Scientist: An arginine sits on one of this target's helices, among acidic residues, leucines and histidines. The protein is 5-carboxymethyl-2-hydroxymuconate Delta-isomerase from Shimia, possibly just one domain of it.

Its sequence is: MPHLILEHSSELSESHDITALMDAVFDLASAHPVFAAAPAAVKVRSIACTNVRSGLTPETFAHLTVKMLSGRSTEAKAGLAEDLLRLLHTHLTGVGSLSVEPVDMEREVYRKRAL

The starting nanobody is: QVQLVESGGGLVQAGGSLRLSCAASGNIFKENDVGWYRQTPGSQRELVATIDGKDIDTAGNTNYVDSVKGRFTISGDNAKNTVYLQMSSLKPEDTAVYYCNLELKLRFLKKKIDYWGQGTQVTVSS

What evidence do we have?

Colleague: Every structure and binding outcome here is computed, with no experiment behind it. Numbering is sequential along each chain, not by an antibody scheme. That arginine is the target's Arg86, which the binder approaches with both CDR1 and CDR3. Each step is compared with the parent, the best design so far.

Scientist: Is E31Q, in CDR1, a stronger or a weaker candidate?

Colleague: Neither, by prediction, so the parent stays. Like Glu31, Gln31 hydrogen-bonds through its backbone to the target's Arg86 and rests against His89. It adds packing on Arg86 and a hydrogen bond to His89, to no evident benefit. The negative charge seems dispensable.

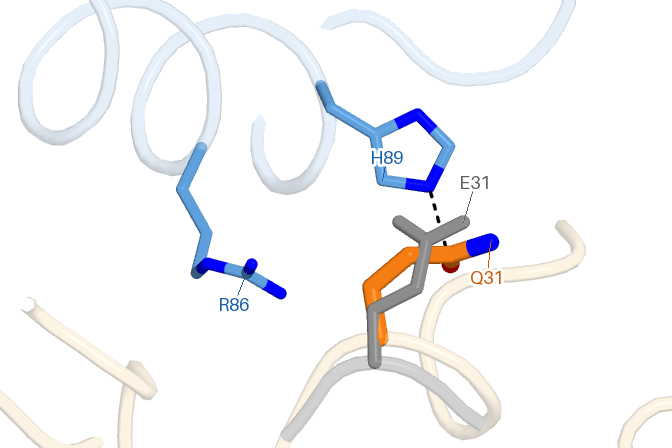
E31Q beside the target's Arg86 and His89, with the old side chain gray, the new one orange and target residues blue. Each close-up shows one of several predicted models, with close polar atoms joined by dashes; a bond that most other predictions lack is treated as absent in the text.

Scientist: Do E31L and N32S, both in CDR1, enhance binding?

Colleague: No, predicted binding falls sharply, and the variant has no reliable placement. Asn32 only grazes the target's Arg86 and Thr90 in the parent. Leucine may suit this polar edge poorly, but the pair doesn't separate the swaps.

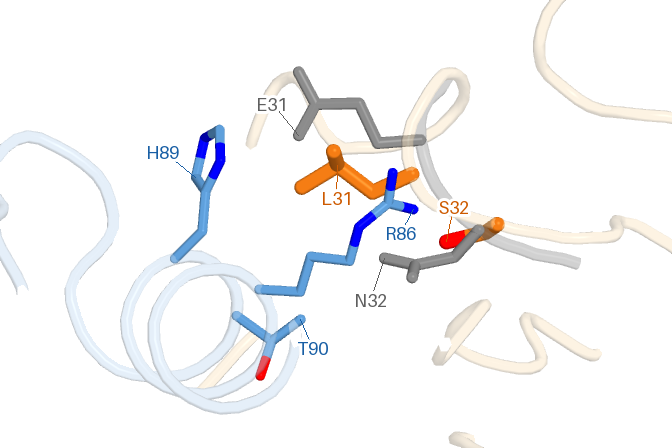
E31L and N32S near the target's Arg86, His89 and Thr90.

Scientist: Can I order L104Y with L106E, in CDR3, without losing binding?

Colleague: No, binding likely drops a long way, and the pose becomes uncertain. The parent's Leu104 lies against the target's Arg86, Leu87 and Thr90, and Leu106 against Asp83. Tyrosine could crowd the first spot, and glutamate could be repelled at the second.

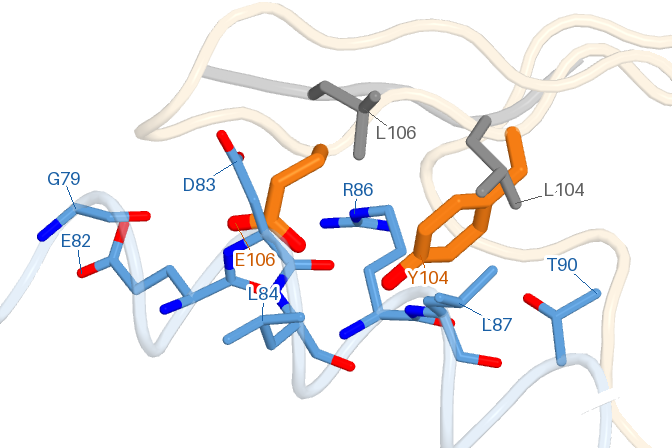
L104Y and L106E laid onto the parent's pose, around the target's Asp83, Arg86, Leu87 and Thr90.

Scientist: If N27T goes into CDR1, is the complex more or less stable?

Colleague: Much less stable, as modelled, with no dependable pose. Asn27 bonds to the target's His89 through its backbone, which threonine also has, so that contact doesn't explain it. Perhaps the loop needs a bend that asparagine adopts more readily than a branched residue.

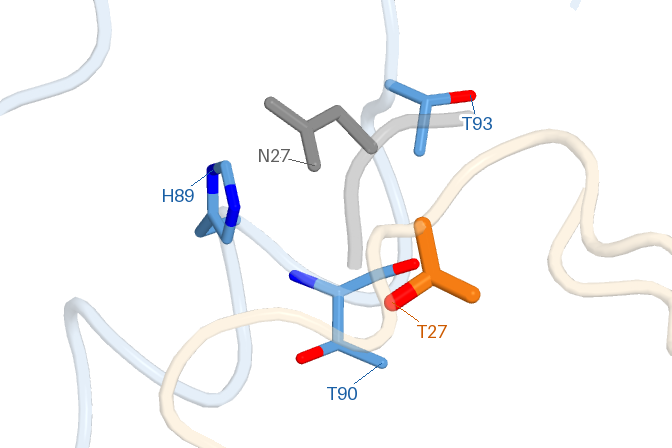
N27T laid onto the parent's pose, by the target's His89, Thr90 and Thr93.

Scientist: Does I28S, next door, bring stronger binding?

Colleague: No, predicted binding matches the parent, which we keep. Ile28 packs against the target's Thr90, whereas Ser28 hydrogen-bonds to its backbone. The binder's Lys30 and Leu102 pick up the target's His89 and Thr90 respectively, while Lys105 stops packing on Arg86. It looks like an even trade.

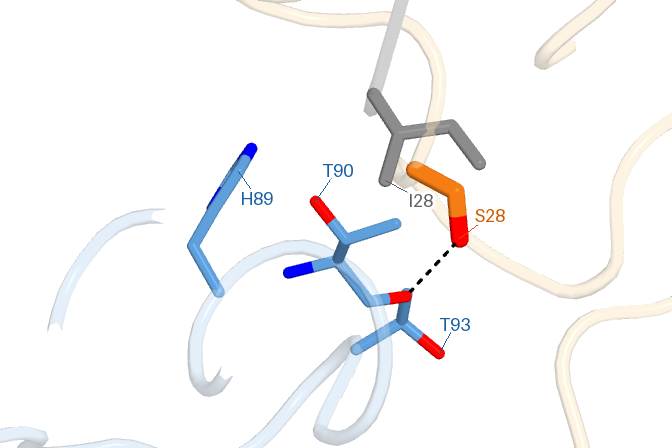
I28S with the target's His89, Thr90 and Thr93.

Scientist: What's the verdict on L104E alone?

Colleague: Strongly unfavorable in the prediction, and no convincing pose emerges. Glutamate might seem a partner for the target's Arg86, but Leu104 also covers Leu87 and Thr90. Burying a charge there is probably too costly.

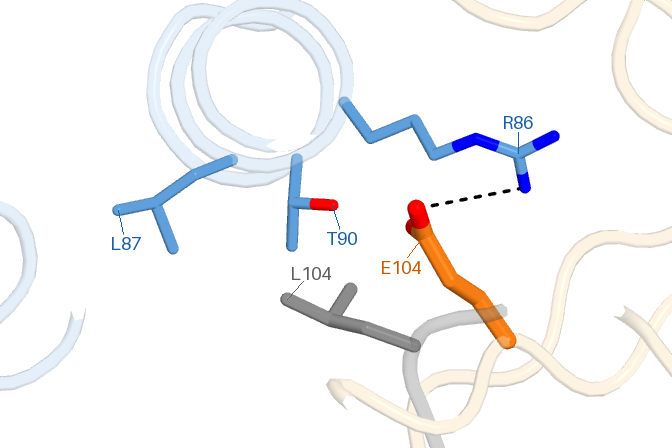
L104E facing the target's Arg86, Leu87 and Thr90.

Scientist: Do E103R and L109Y, in CDR3, make a stronger or a weaker candidate?

Colleague: Stronger, the prediction says, so this becomes the parent. Position 103 has no lasting target contact either way. Tyr109 keeps leucine's packing on the target's Leu28, Ala31 and His32, and its backbone bond to Asp83. The binder's Arg107 gains packing on the target's Glu82, and Lys111 on Ala31, while Lys105 loses its packing on Arg86. A ring may fill that patch better, or the added positive charge may suit the acidic surroundings; neither swap is isolated.

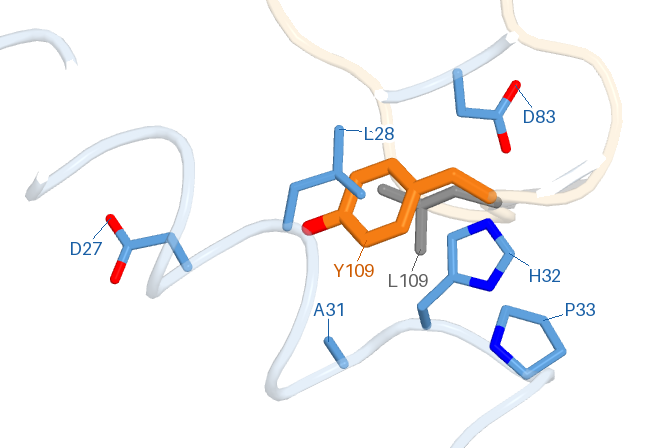
L109Y among the target's Leu28, Ala31, His32 and Asp83.

Scientist: Does N32Y in CDR1, with R107H in CDR3, enhance binding?

Colleague: No, computed binding is greatly reduced and the placement is unreliable. The parent's Arg107 lies along the target's Gly79 and Glu82, salt-bridges Glu82 and bonds through its backbone to Asp83. Histidine, shorter and mostly neutral, is unlikely to keep that bridge, but tyrosine might also crowd the target's Arg86 and Thr90.

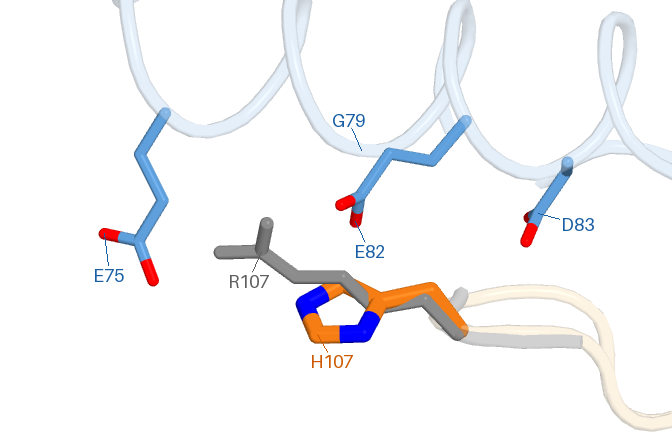
R107H near the target's Gly79, Glu82 and Asp83.

Scientist: Can I safely order E31D in CDR1 with F108M in CDR3?

Colleague: Yes, binding is expected to improve, and both are carried forward. Asp31 keeps the backbone bond to the target's Arg86 but leaves His89. Met108 keeps phenylalanine's contacts with the target's His32, Ala76, Gly79 and Asp83, exchanging Glu75 for Val34. The binder's Asn32 now hydrogen-bonds to Arg86, and Gln1 leaves the target's Asp17. A flexible chain may fit better than the ring, though either swap could be responsible.

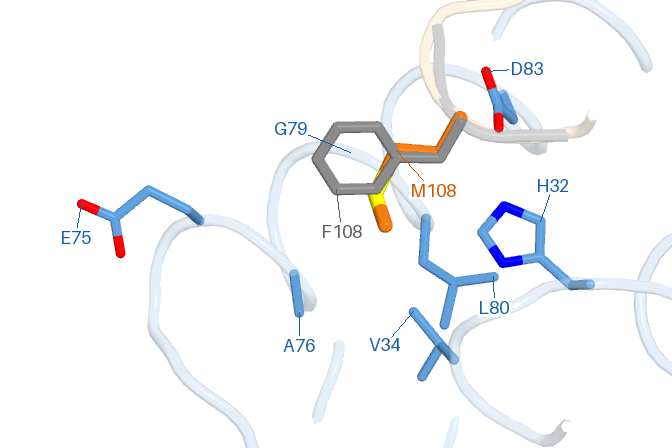
F108M among the target's His32, Val34, Glu75, Ala76, Gly79 and Asp83.

Scientist: With I113V in CDR3, is the complex more or less stable?

Colleague: About equally stable in the model, so the parent stands. Ile113 touches the target's Leu28 and the shorter valine doesn't, suggesting that this contact contributes little.

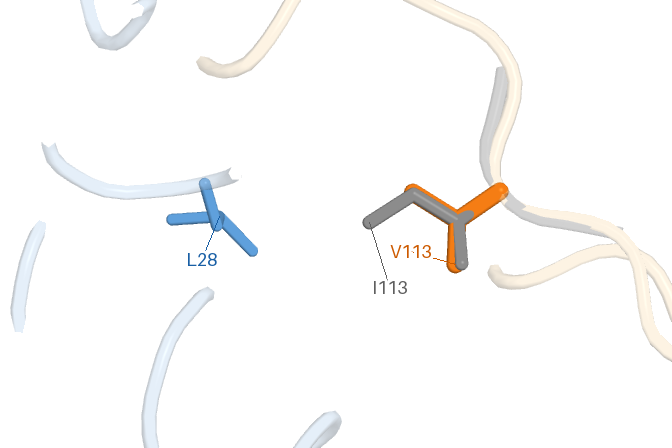
I113V beside the target's Leu28.

Scientist: Do K110I and Y115F, in CDR3, bring stronger binding?

Colleague: No, predicted binding weakens, so neither is kept. Ile110 gives up lysine's contact with the target's Pro33. Phe115 still lies on the target's Thr90 and His91 but lacks the hydroxyl that bonds to His91. Either loss could matter.

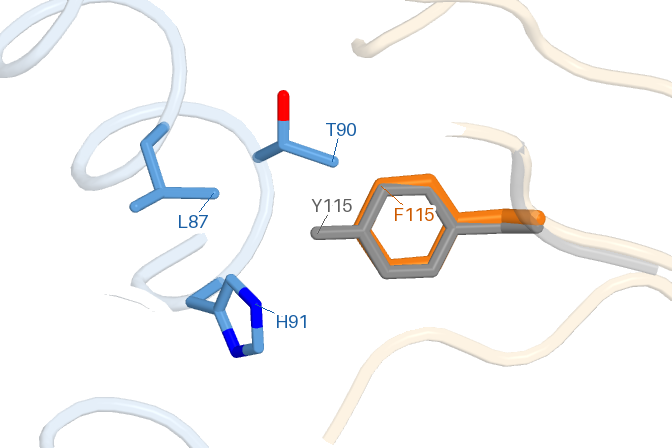
Y115F against the target's Leu87, Thr90 and His91.

Scientist: What's the verdict on R107P with Y109F?

Colleague: No real change is predicted, and the parent stays. Pro107 packs on the target's Glu82 and Arg86, without the salt bridge or the backbone bond to Asp83. Phe109 keeps tyrosine's contacts. The binder's Asp31 and Asn32 lose their bonds to Arg86, and Met108 leaves the target's Val34, while framework Ser25 gains a bond to the target's Thr93. The salt bridge thus looks replaceable, perhaps because proline stiffens the loop.

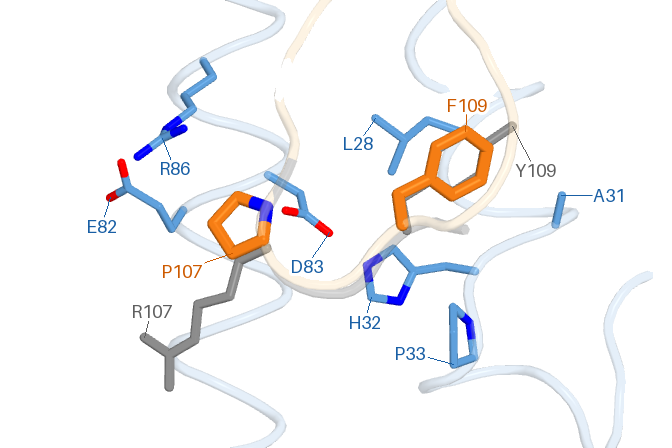
R107P and Y109F with the target's Leu28, Ala31, His32, Glu82, Asp83 and Arg86.

Scientist: Is V34I in CDR1, with M108L, a stronger or a weaker candidate?

Colleague: It seems equivalent in the prediction, so we keep the parent. The binder's position 34 makes no steady target contact before or after. Leu108 keeps methionine's contacts except the one with the target's own Val34, which therefore seems optional.

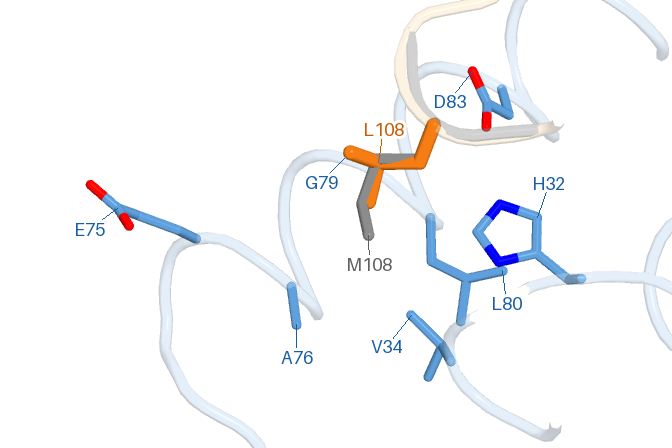
M108L among the target's His32, Val34, Ala76, Gly79 and Asp83.

Scientist: Does L106F, in CDR3, enhance binding?

Colleague: Yes, it enhances predicted binding and becomes the parent. Leu106 packs on the target's Asp83 and Arg86; phenylalanine keeps both and reaches Leu28. The binder's Ser25 also bonds to the target's Thr93, while Leu104 leaves Leu87. The larger ring plausibly helps by covering more nonpolar surface.

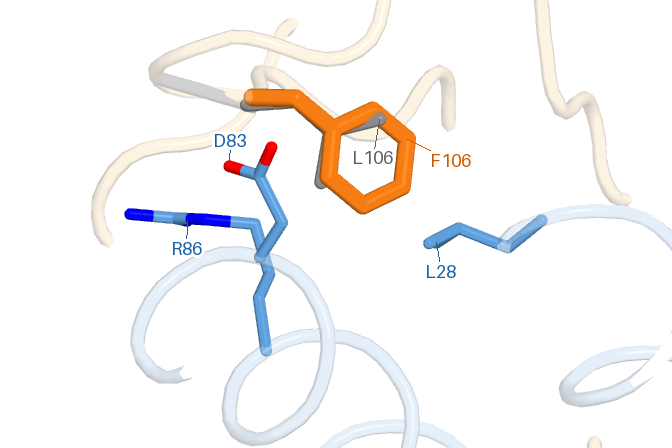
L106F with the target's Leu28, Asp83 and Arg86.

Scientist: Can I order D31N with Y109F without losing binding?

Colleague: Yes, predicted binding holds steady, leaving the parent in place. Asn31 retains the backbone bond to the target's Arg86, and Phe109 retains the contacts with Leu28, Ala31, His32 and Asp83. Neither the charge nor the hydroxyl appears necessary.

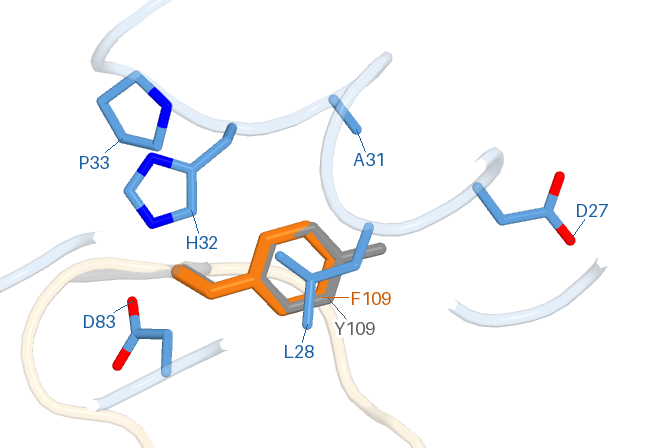
Y109F among the target's Leu28, Ala31, His32 and Asp83.

Scientist: With N32S alone, is the complex more or less stable?

Colleague: About equally stable, as computed, so it isn't adopted. Ser32 loses asparagine's hydrogen bond to the target's Arg86, but the binder's Asp31 trades its backbone bond for packing and a salt bridge there, and Leu104 also packs on Arg86. The binder's Ser25 and Lys111 lose their target contacts. This tolerance points to Leu31 as the trouble in the earlier E31L and N32S pair, although the parent differs.

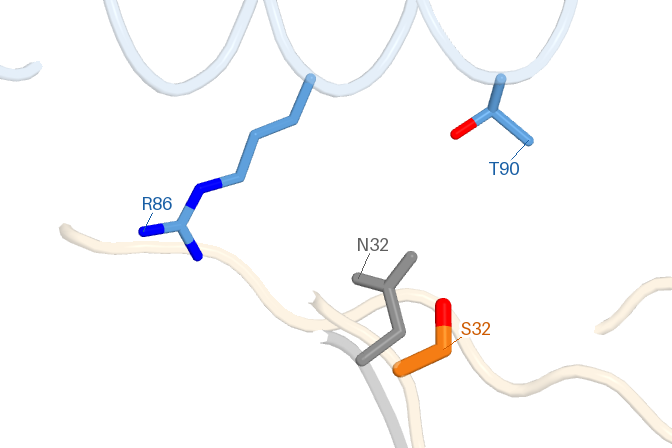
N32S near the target's Arg86 and Thr90.

Scientist: That is the last step. Which design comes out best?

Colleague: The one carrying E31D, E103R, L106F, F108M and L109Y. It is predicted to bind far better than the start, with a confidently modelled interface.

Its sequence is: QVQLVESGGGLVQAGGSLRLSCAASGNIFKDNDVGWYRQTPGSQRELVATIDGKDIDTAGNTNYVDSVKGRFTISGDNAKNTVYLQMSSLKPEDTAVYYCNLRLKFRMYKKKIDYWGQGTQVTVSS

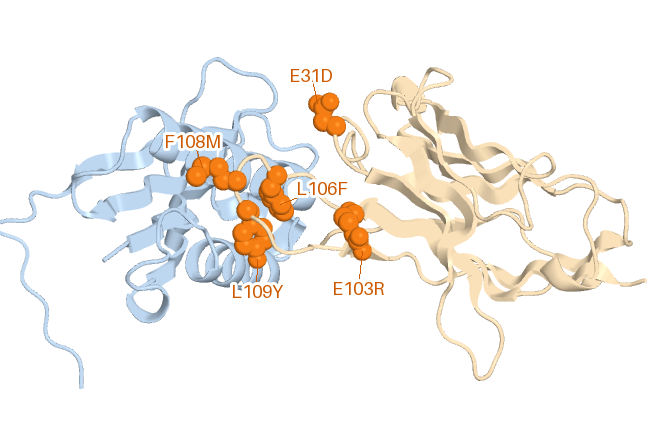
The final complex, with the target pale blue, the binder pale orange and the side chains that differ from the start as orange spheres.

Scientist: So what does this target want from a binder?

Colleague: The predictions favor a CDR3 whose backbone bonds to the target's Asp83 and Arg86, with mostly nonpolar side chains around it. That means leucine at binder position 104 over the target's Thr90, phenylalanine at 106 reaching Leu28, methionine or leucine at 108 by Ala76 and Gly79, and an aromatic ring at 109 by Ala31 and His32. Binder position 107 accommodates arginine or proline. Arg103 belongs to an improving pair, though its own share is unknown.

In CDR1 they favor Asn27 and a polar residue at 31, while the binder's positions 28 and 32 tolerate serine and 113, in CDR3, tolerates valine. Lys110 and Tyr115 are best kept, since changing both weakens predicted binding. The clearest swaps to avoid are L104E and N27T. E31L, L104Y, L106E, N32Y and R107H are suspect too, but each appears only within a pair.